# Antibody Fv design against a bacterial 4Fe-4S ferredoxin-type domain-containing protein

The starting design was an antibody Fv modelled against a bacterial 4Fe-4S ferredoxin-type domain-containing protein. All structures were computed, and each effect described here reflects a predicted interface score rather than a measurement.

Target sequence: MGYHEWKSCIDACLQCAAVCNHCAASCTQEDDVNMMANCIALDMQCAAVCYTAAQLMSMGSDKAKAMCVICAELCEACGNECGKHDMKHCQECSQLCLACAQECRKMAA

Starting Fv: VH: EVQLVESGGGLVQPGGSLRLSCAASGLTISEYDMRWVRQAPGKGLEWVSLISHDGYTKYADSVKGRFIISRHNSKNILYLQMNSLRAEDTAVYFCARMWTIDEGPVWGQGTAVTVSA VL: DIQLTQSPSFLSASVGDRVTITCRASQGIDDALAWYQQKPGRAPKLLIYAADKLQSGVPSRFSGSGSGTVFTLTISSLQPEDFATYYCQQYESISLTFGQGTKLEIK

Structure prediction before any mutation:
Amino acid sequence: MGYHEWKSCIDACLQCAAVCNHCAASCTQEDDVNMMANCIALDMQCAAVCYTAAQLMSMGSDKAKAMCVICAELCEACGNECGKHDMKHCQECSQLCLACAQECRKMAA
Amino acid sequence: EVQLVESGGGLVQPGGSLRLSCAASGLTISEYDMRWVRQAPGKGLEWVSLISHDGYTKYADSVKGRFIISRHNSKNILYLQMNSLRAEDTAVYFCARMWTIDEGPVWGQGTAVTVSA
Amino acid sequence: DIQLTQSPSFLSASVGDRVTITCRASQGIDDALAWYQQKPGRAPKLLIYAADKLQSGVPSRFSGSGSGTVFTLTISSLQPEDFATYYCQQYESISLTFGQGTKLEIK
């Protein structure tokens, strides 16, 4: 019931979590990592909540919608912050996070 | 439509100064990393400078200490202050937003700077 | 900084030929590589991003491949309008760098 109905959102969350972890790791390779600190912090938060949201949706939890509200807010914040940088990992993270936020908002409605 | 228009290029003597401007329309420069890229006559593209959306600046080693990137957010203008100019700074200077997804990057048409005695 | 070396620096070919240009990075950049075309007096035009993704509006005769440190741009059937200089550019690091360029001349 929940898994197949919510598959689009589950897949978006898993993809977003993976790209956020990739972006955070890539940001730590910069000479001055401090300029990437906000991006890294939001990447880590977004990845954590995206994994949790995907898990709850997959299990049909009655808490899945509440988690998707939080996930949408963090994904939007992460997407907006990363989307201001022009490195590939930042651009890709922004695109997937904003798409995930839209999926999570639809799920929570 | 998104546009970047450079101005302020010209002829200047070695040791002189020049300020380039890049006026943006259809895009808010404070929301993106913005860059200057130059191309000497008959040569390749060379990254010059960056200002990030949160104000962090970075420079190529060849211009560090001589060039200053800045912006005026309410005017939506990017600047490059070029001091202590040398003959090797002779180039066409482009401002750019190097975002590659969806709409792709936006480049200006360039402004020519010639440093000559 | 990440150095990009293109080969060849110059290439002369006929209309209809298959052309391949190589870009080598001094360290791994995953797939964070773009290819640009530049005609004299013009700003560079993006052809390929993320190593192998074709930019919208670019003819399908252009393709890219590679990951890590070695990348290629291929033009499958050269057209007269493809006379230009081609640049690879990495965007793995905030310190963007370009290859030295490959000038393609049509016979």
């Amino acid at each position: 019931m929940g898994y197949h109905e919510w598959k689009s959102c589950i897949d978006a969350c898993l993809q977003c979590a993976a790209v956020c972890n990739h972006c955070a790791a890539s940001c730590t390779q910069e000479d001055d990592v401090n300029m990437m600190a906000n991006c890294i912090a939001l990447d880590m938060q977004c990845a954590a909540v995206c994994y949790t949201a995907a898990q709850l949706m997959s299990m049909g939890s009655d808490k899945a919608k509440a988690m998707c509200v939080i996930c949408a807010e963090l994904c939007e914040a992460c997407g907006n912050e990363c989307g201001k940088h022009d490195m590939k990992h930042c651009q890709e993270c922004s695109q997937l996070c904003l798409a995930c936020a839209q999926e999570c908002r639809k799920m929570a409605a | 439509e998104v546009q970047l228009v450079e101005s302020g290029g010209g002829l200047v003597q070695p040791g002189g100064s020049l300020r380039l401007s890049c006026a943006a329309s259809g895009l808010t420069i404070s929301e993106y990393d913005m860059r200057w890229v130059r191309q000497a006559p008959g040569k390749g593209l060379e990254w010059v400078s960056l200002i990030s959306h949160d104000g962090y600046t970075k420079y190529a080693d060849s211009v560090k200490g001589r060039f200053i990137i800045s912006r005026h957010n309410s005017k939506n203008i990017l600047y490059l202050q070029m001091n202590s100019l040398r003959a090797e700074d002779t180039a066409v200077y482009f401002c750019a937003r190097m975002w590659t997804i969806d709409e792709g990057p936006v480049w200006g048409q360039g402004t020519a700077v010639t440093v000559s005695a | 900084d990440i150095q990009l070396t293109q080969s060849p620096s110059f290439l002369s070919a006929s209309v209809g030929d298959r052309v391949t240009i190589t870009c080598r990075a001094s360290q791994g950049i995953d797939d964070a590589l773009a290819w640009y075309q530049q005609k004299p007096g013009r700003a560079p035009k993006l052809l390929i991003y993320a190593a192998d993704k074709l930019q919208s509006g670019v003819p399908s005769r252009f393709s890219g491949s590679g990951s890590g440190t070695v990348f290629t741009l291929t033009i499958s059937s050269l057209q007269p309008e493809d006379f230009a200089t081609y640049y690879c550019q990495q965007y793995e690091s905030i310190s963007l760098t370009f290859g030295q360029g490959t000038k393609l001349e049509i016979k």

Numbering is sequential along each chain. Antibody residues are marked VH or VL, and residues without a chain label belong to the target.

The Fv sat over the target's His85–Met87 loop and the helices on either side. VH Asp33 and VH His53 met Lys84 and His85, while VH Arg35 formed a salt bridge with Asp86, which also lay near the like charge of VH Asp33. CDR-H3 rested against Gln91. Lys88 was surrounded by VL Asp31, VL Ala32, VL Ala50 and VL Tyr91, and formed a salt bridge with the aspartate. To one side, VH Tyr56 and VL Ile94 covered Met35.

Each variant was compared with the parent sequence, meaning the best design up to that point.

## CDR-H3 and the rim of the site

VH I101L + VL E92N was predicted to improve binding and became the parent sequence. VH Ile101 had packed against Gln91 and made a backbone hydrogen bond to it. Leucine, which branches farther from the backbone, preserved both interactions and reached along the helix to Gln95. VL position 92 only grazed Glu30, Met87 and His89 before and after, although asparagine removed a negative charge near Glu30. Either the longer reach or the removal of that charge could have helped.

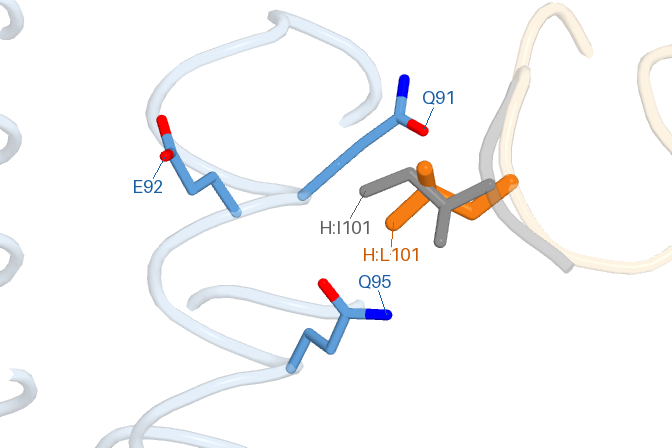
VH I101L is shown with target Gln91, Glu92 and Gln95, with the old side chain in gray, the new one in orange and target residues in blue. In every panel, a dashed line is a polar contact in that particular model; the text counts only contacts that most of the models share.

VH E31Y underperformed in silico. The glutamate in CDR-H1 had made only marginal contact with Lys84, and the tyrosine did no more, while elsewhere VH Leu50 settled against Met35. The contacts did not explain the decline, though a weak long-range attraction between glutamate and lysine may have been lost.

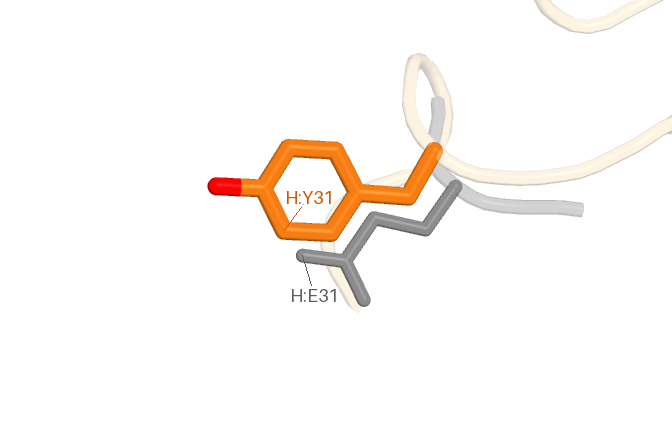
VH E31Y is shown with no target residue near enough to be drawn.

With VL D30Y + VL A50V, predicted binding was weaker. VL Tyr30 lay against His22, which the aspartate had hardly reached, and VL Val50 packed on Lys88 as the alanine had. CDR-H3 also rearranged: VH Leu101 traded its packing on Gln91 for Ser94, and VH Thr100 lost a hydrogen bond to Gln91 as VH Trp99 gained one through its backbone. Extra bulk in VL may have nudged the Fv across the site, but neither edit was tested alone.

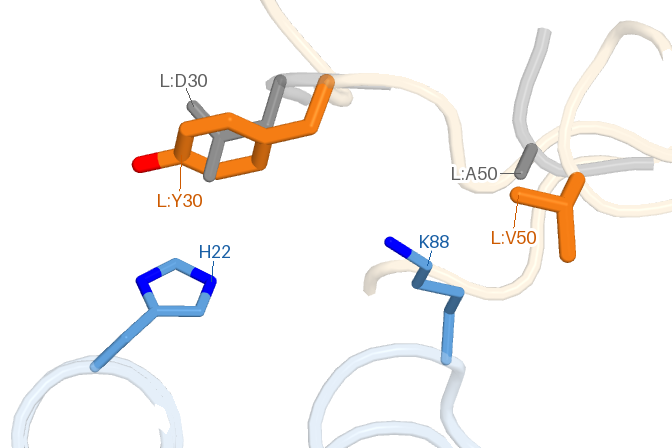
VL D30Y + VL A50V is shown with target His22 and Lys88.

VH D54N left predicted binding essentially unchanged, and the parent sequence was kept. Aspartate and asparagine have nearly the same shape, and each only brushed Met35. Charge at this edge of CDR-H2 appeared to matter little.

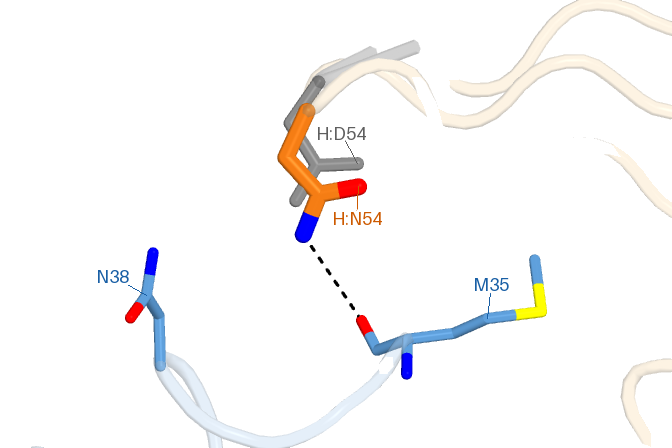
VH D54N is shown with target Met35 and Asn38.

VH L101H was inferior by the score. Histidine retained the backbone hydrogen bond to Gln91, but packed on Ser94 and Leu98 in place of Gln91 and Gln95. VH Thr100 also lost a hydrogen bond to Gln91, and VH Trp99 left Gly83. The small polar ring was perhaps a poor substitute for leucine against the methylene groups of the glutamines, and touching the helix farther along did not compensate.

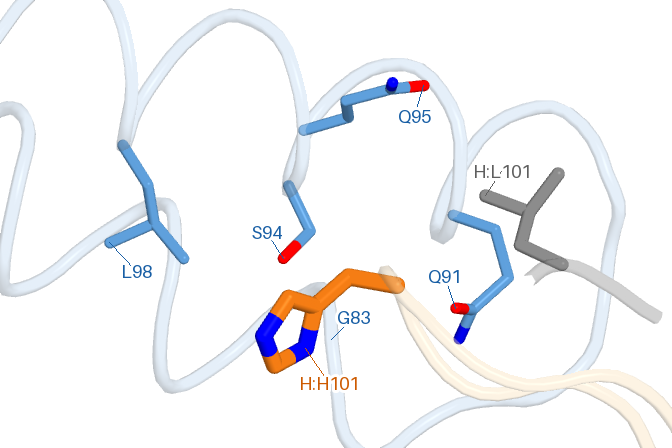
VH L101H is shown with target Gln91, Ser94, Gln95 and Leu98, with the old binder laid onto the new pose.

## CDR-L3 and the VH face over Lys84 and His85

VH L50I + VL Y91W was predicted to impair binding. VH Ile50 packed on Met35, where the leucine had made little contact. VL Trp91 kept the tyrosine's packing on Met87 and Lys88 and its backbone hydrogen bond with Lys88, and extended to Gln91. However, VH Thr100 lost its hydrogen bonds to Gln91, and VL Ala50 came away from Lys88. The larger indole may have crowded the space shared by CDR-L3 and CDR-H3.

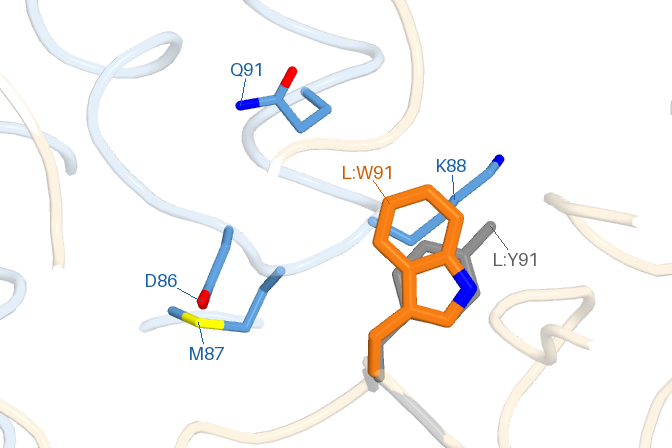
VL Y91W is shown with target Asp86, Met87, Lys88 and Gln91.

Predicted binding was reduced for VH H53Y + VL Y91E. VH His53 had packed on Lys84 and hydrogen-bonded to His85. Tyrosine packed on both and on Glu81, and formed hydrogen bonds to Asn38 and Glu81 instead. VL Glu91 held the backbone bond with Lys88 but gave up the ring's packing on Met87 and Lys88, and it made no salt bridge despite its charge. VH Thr100 again lost its bonds to Gln91. Either edit could have been responsible.

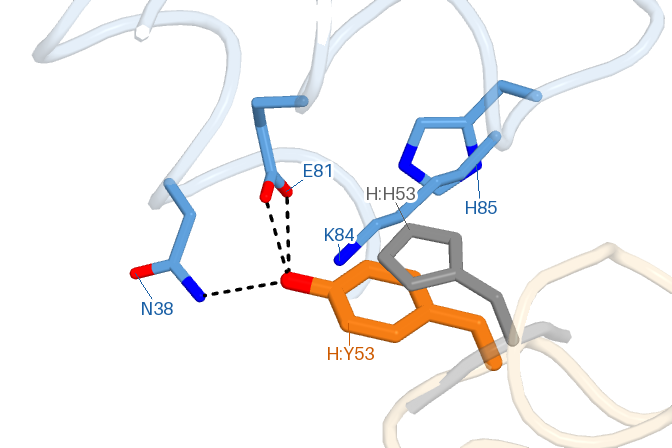
VH H53Y is shown with target Asn38, Glu81, Lys84 and His85.

VH T100D + VL Y91W also underperformed in silico. The threonine had hydrogen-bonded to Gln91 through backbone and side chain, whereas the aspartate scarcely touched it. VL Trp91 once more spread over Met87, Lys88 and Gln91, and VH Trp99 shifted from Gly83 to Asp86. Both variants containing VL Trp91 had thus lost ground, which suggested a poor fit for the indole, although each carried a second edit.

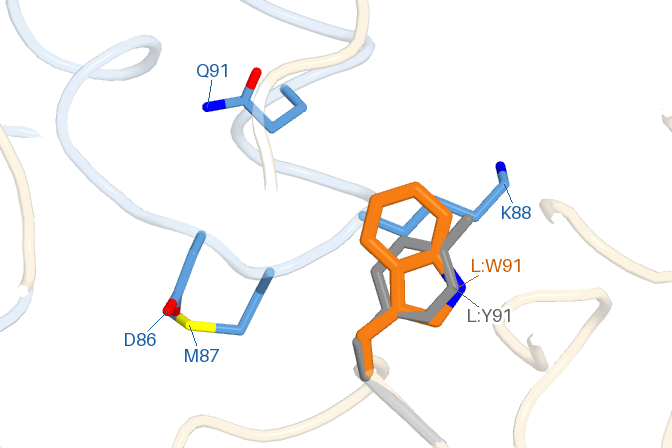
VL Y91W, from the variant that also carried VH T100D, is shown with target Asp86, Met87, Lys88 and Gln91.

For VH Y32T + VH H53Y, predicted binding was weaker. VH position 32 was peripheral with either side chain, grazing Lys84 in both cases. VH Tyr53 again packed on Glu81, Lys84 and His85 and bonded to Glu81, at the expense of the histidine's hydrogen bond to His85. That trade now featured in two inferior variants, so the added contacts may have been worth less than they looked. Removing the VH Tyr32 ring could also have unsettled CDR-H1.

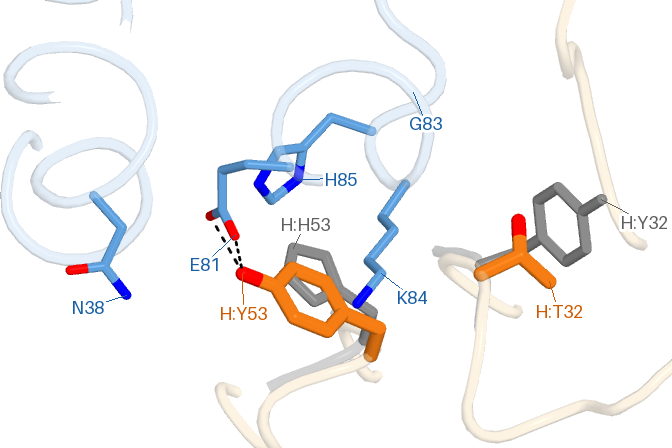
VH Y32T + VH H53Y is shown with target Asn38, Glu81, Gly83, Lys84 and His85.

VH D33Y + VL Y91D outperformed the parent sequence in silico and replaced it. VH Tyr33 lay across Lys84, His85 and Asp86 and still hydrogen-bonded to His85. The backbone bond with Lys84 was lost, but so was the like-charge pairing with Asp86. VL Asp91 gave up Met87 while keeping both the packing and the backbone bond with Lys88, and VH Trp99 moved onto that lysine.

Relief of repulsion at Asp86 and a short acidic residue beside Lys88 were both plausible sources of the gain. The VH Thr100 hydrogen bonds disappeared here too, so their loss alone was unlikely to explain the earlier declines.

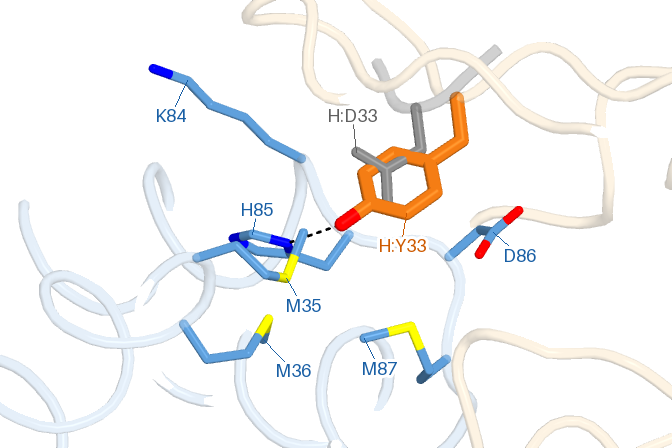
VH D33Y is shown with target Met35, Lys84, His85, Asp86 and Met87.

## Around Lys88 and the flanking surfaces

VL D31F + VL D91L was inferior by the score. VL Phe31 could not replace the aspartate's salt bridge and made only slight contact with Lys88. VL Leu91 kept the backbone hydrogen bond but no longer packed on the lysine, and VH Trp99 withdrew from it as well. Although a like-charge approach between VL Asp31 and the target's Glu92 was removed, the result suggested that Lys88 was better served by acidic neighbours than by hydrophobic ones.

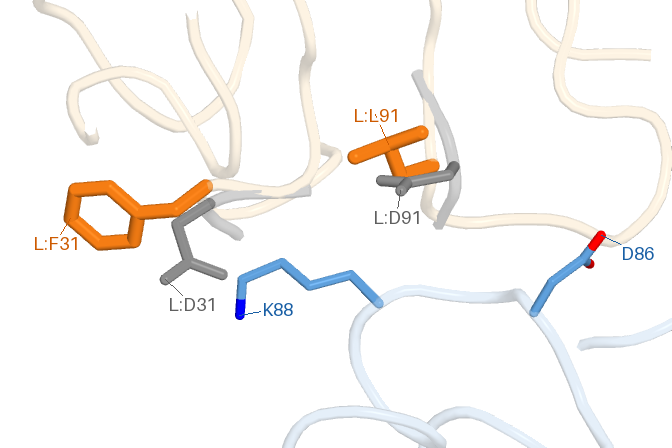
VL D31F + VL D91L is shown with target Asp86 and Lys88.

Predicted binding was much weaker with VH W99T + VL D31Y. The tryptophan had packed against Lys88 and Gln91, and the far smaller threonine only skimmed Asp86 and Gln91. VL Tyr31 packed on Lys88 and Glu92 and hydrogen-bonded to the latter, but the salt bridge was gone, as was the VL Ala50 contact with Lys88. Taking away the lysine's aromatic cover and its charge partner together probably accounted for the large drop.

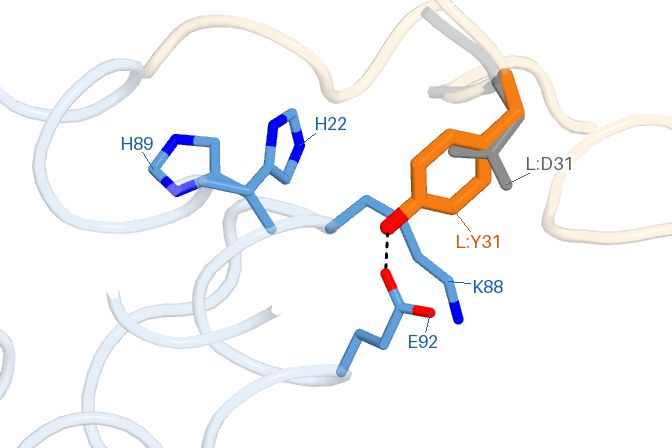
VL D31Y is shown with target His22, Lys88, His89 and Glu92.

VH Y33S + VH L101I left predicted binding about the same and was not carried forward. Serine lost the tyrosine's packing and its bond to His85, but restored the backbone hydrogen bond with Lys84 and added another bond to that backbone. VH His53 gained contacts with Glu81 and His85, while VH Lys58 lost a salt bridge with the target's Asp31. VH Ile101 made the same contacts as the leucine. Unless the edits offset each other, being uncharged may have mattered more at VH position 33 than being aromatic.

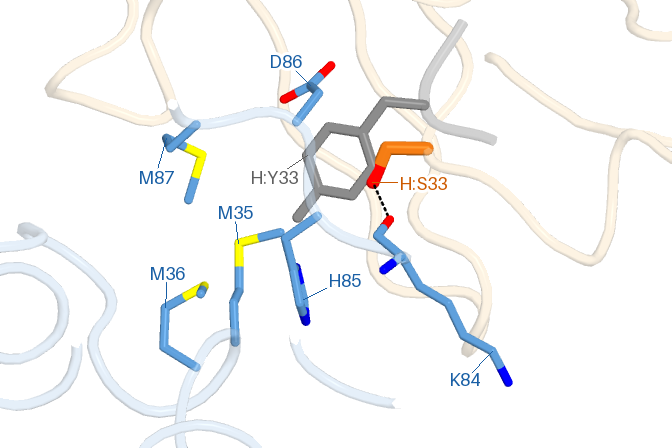
VH Y33S is shown with target Met35, Lys84, His85, Asp86 and Met87.

VH Y56R + VL A32P was predicted to impair binding severely. VH Arg56 stayed on Met35 and bonded to the Asn34 backbone, but lost the tyrosine's packing on Asp32 without forming a salt bridge. VL Pro32 had little contact with Lys88, against which the alanine had packed, and the adjacent VL Asp31 lost both its packing and its salt bridge there. Proline restricts the backbone and may have distorted CDR-L1, though the arginine could have shared the blame.

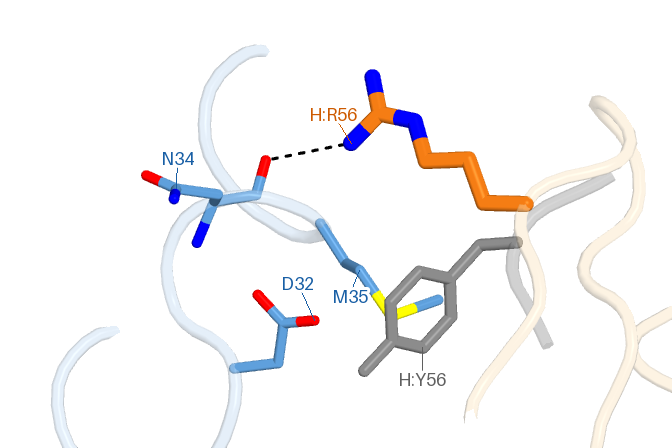
VH Y56R is shown with target Asp32, Asn34 and Met35.

VH L101Y was superior by the score and became the parent sequence. In this background the leucine had packed only on Gln95. Tyrosine kept that contact and the backbone hydrogen bond to Gln91, and added Ser94 and Leu98. As a lone edit, it could be credited with the gain. Histidine had also reached Ser94 and Leu98, in an earlier parent sequence, but had let go of Gln95. The larger, less polar ring apparently suited this helical face because it spanned the whole patch.

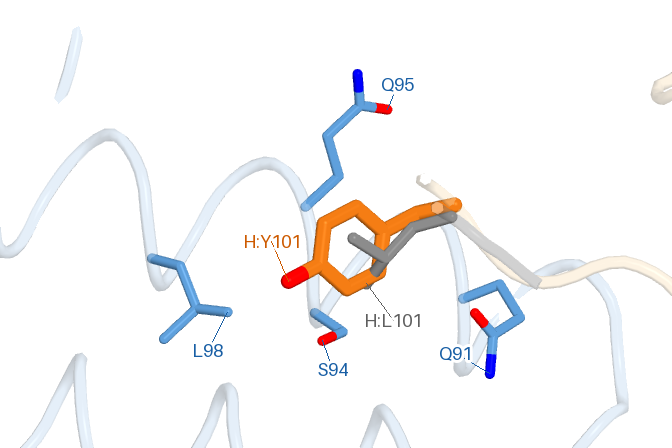
VH L101Y is shown with target Gln91, Ser94, Gln95 and Leu98.

With VH E31L + VL A32K, predicted binding was greatly reduced. The variant could not be placed on the target with confidence, so its contacts were unknown. In the parent sequence, VH Glu31 had only grazed Lys84, whereas VL Ala32 had sat directly against Lys88. A long, positive side chain beside that lysine was the likelier cause, although replacing VH Glu31 had been unfavorable before.

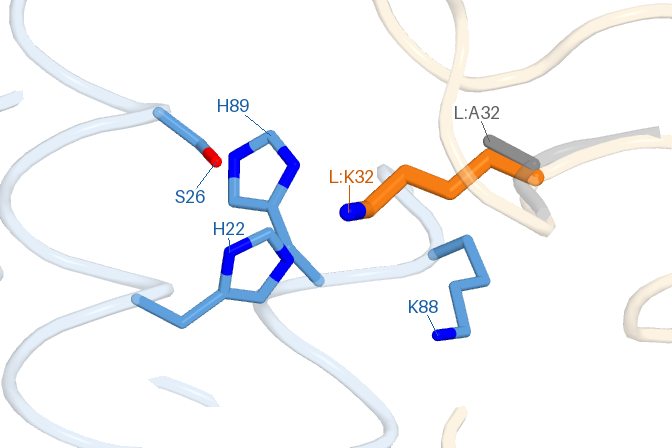
VL A32K is shown with target His22, Ser26, Lys88 and His89, with the variant laid onto the earlier design's pose.

## The resulting interface

The best design carried VH D33Y + VH I101Y + VL Y91D + VL E92N. Its predicted binding was far stronger than that of the starting Fv, and its interface was modelled with confidence.

Final Fv: VH: EVQLVESGGGLVQPGGSLRLSCAASGLTISEYYMRWVRQAPGKGLEWVSLISHDGYTKYADSVKGRFIISRHNSKNILYLQMNSLRAEDTAVYFCARMWTYDEGPVWGQGTAVTVSA VL: DIQLTQSPSFLSASVGDRVTITCRASQGIDDALAWYQQKPGRAPKLLIYAADKLQSGVPSRFSGSGSGTVFTLTISSLQPEDFATYYCQQDNSISLTFGQGTKLEIK

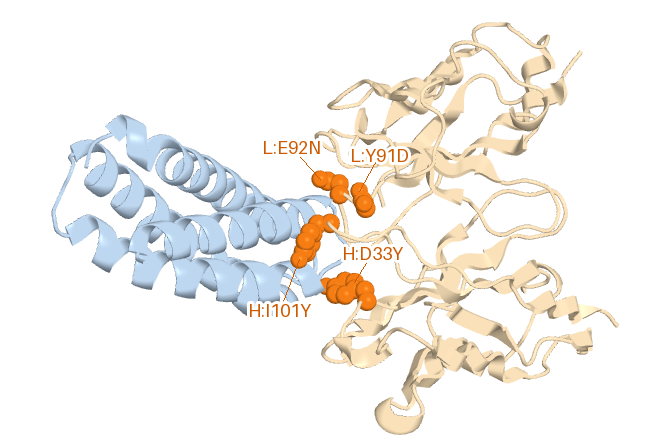
The whole final complex is shown with the target in pale blue, the binder in pale orange and side chains that differ from the start as orange spheres.

## What the target favors

The predictions favored enclosing Lys88 with a salt bridge from VL Asp31, a short acidic residue at VL 91, the ring of VH Trp99 and small alanines at VL 32 and VL 50. Over Lys84–Asp86, they favored an uncharged residue at VH 33, such as tyrosine or possibly serine, with histidine at VH 53. The Gln91–Leu98 helix was best matched by tyrosine at VH 101, the only improvement traced to a single edit. The best design also retained VH Arg35 against Asp86, VH Lys58 against the target's Asp31, and VH Tyr56 and VL Ile94 over Met35, though their individual contributions were not isolated.

The predictions disfavored histidine at VH 101 and tyrosine at VH 31. From paired edits, they also argued against aromatic replacements for VL Asp31, proline or lysine at VL 32, tryptophan at VL 91, tyrosine at VH 53 and a small residue at VH 99. Added bulk often made new contacts without improving predicted binding, and every variant that broke the Lys88 salt bridge scored below its parent sequence.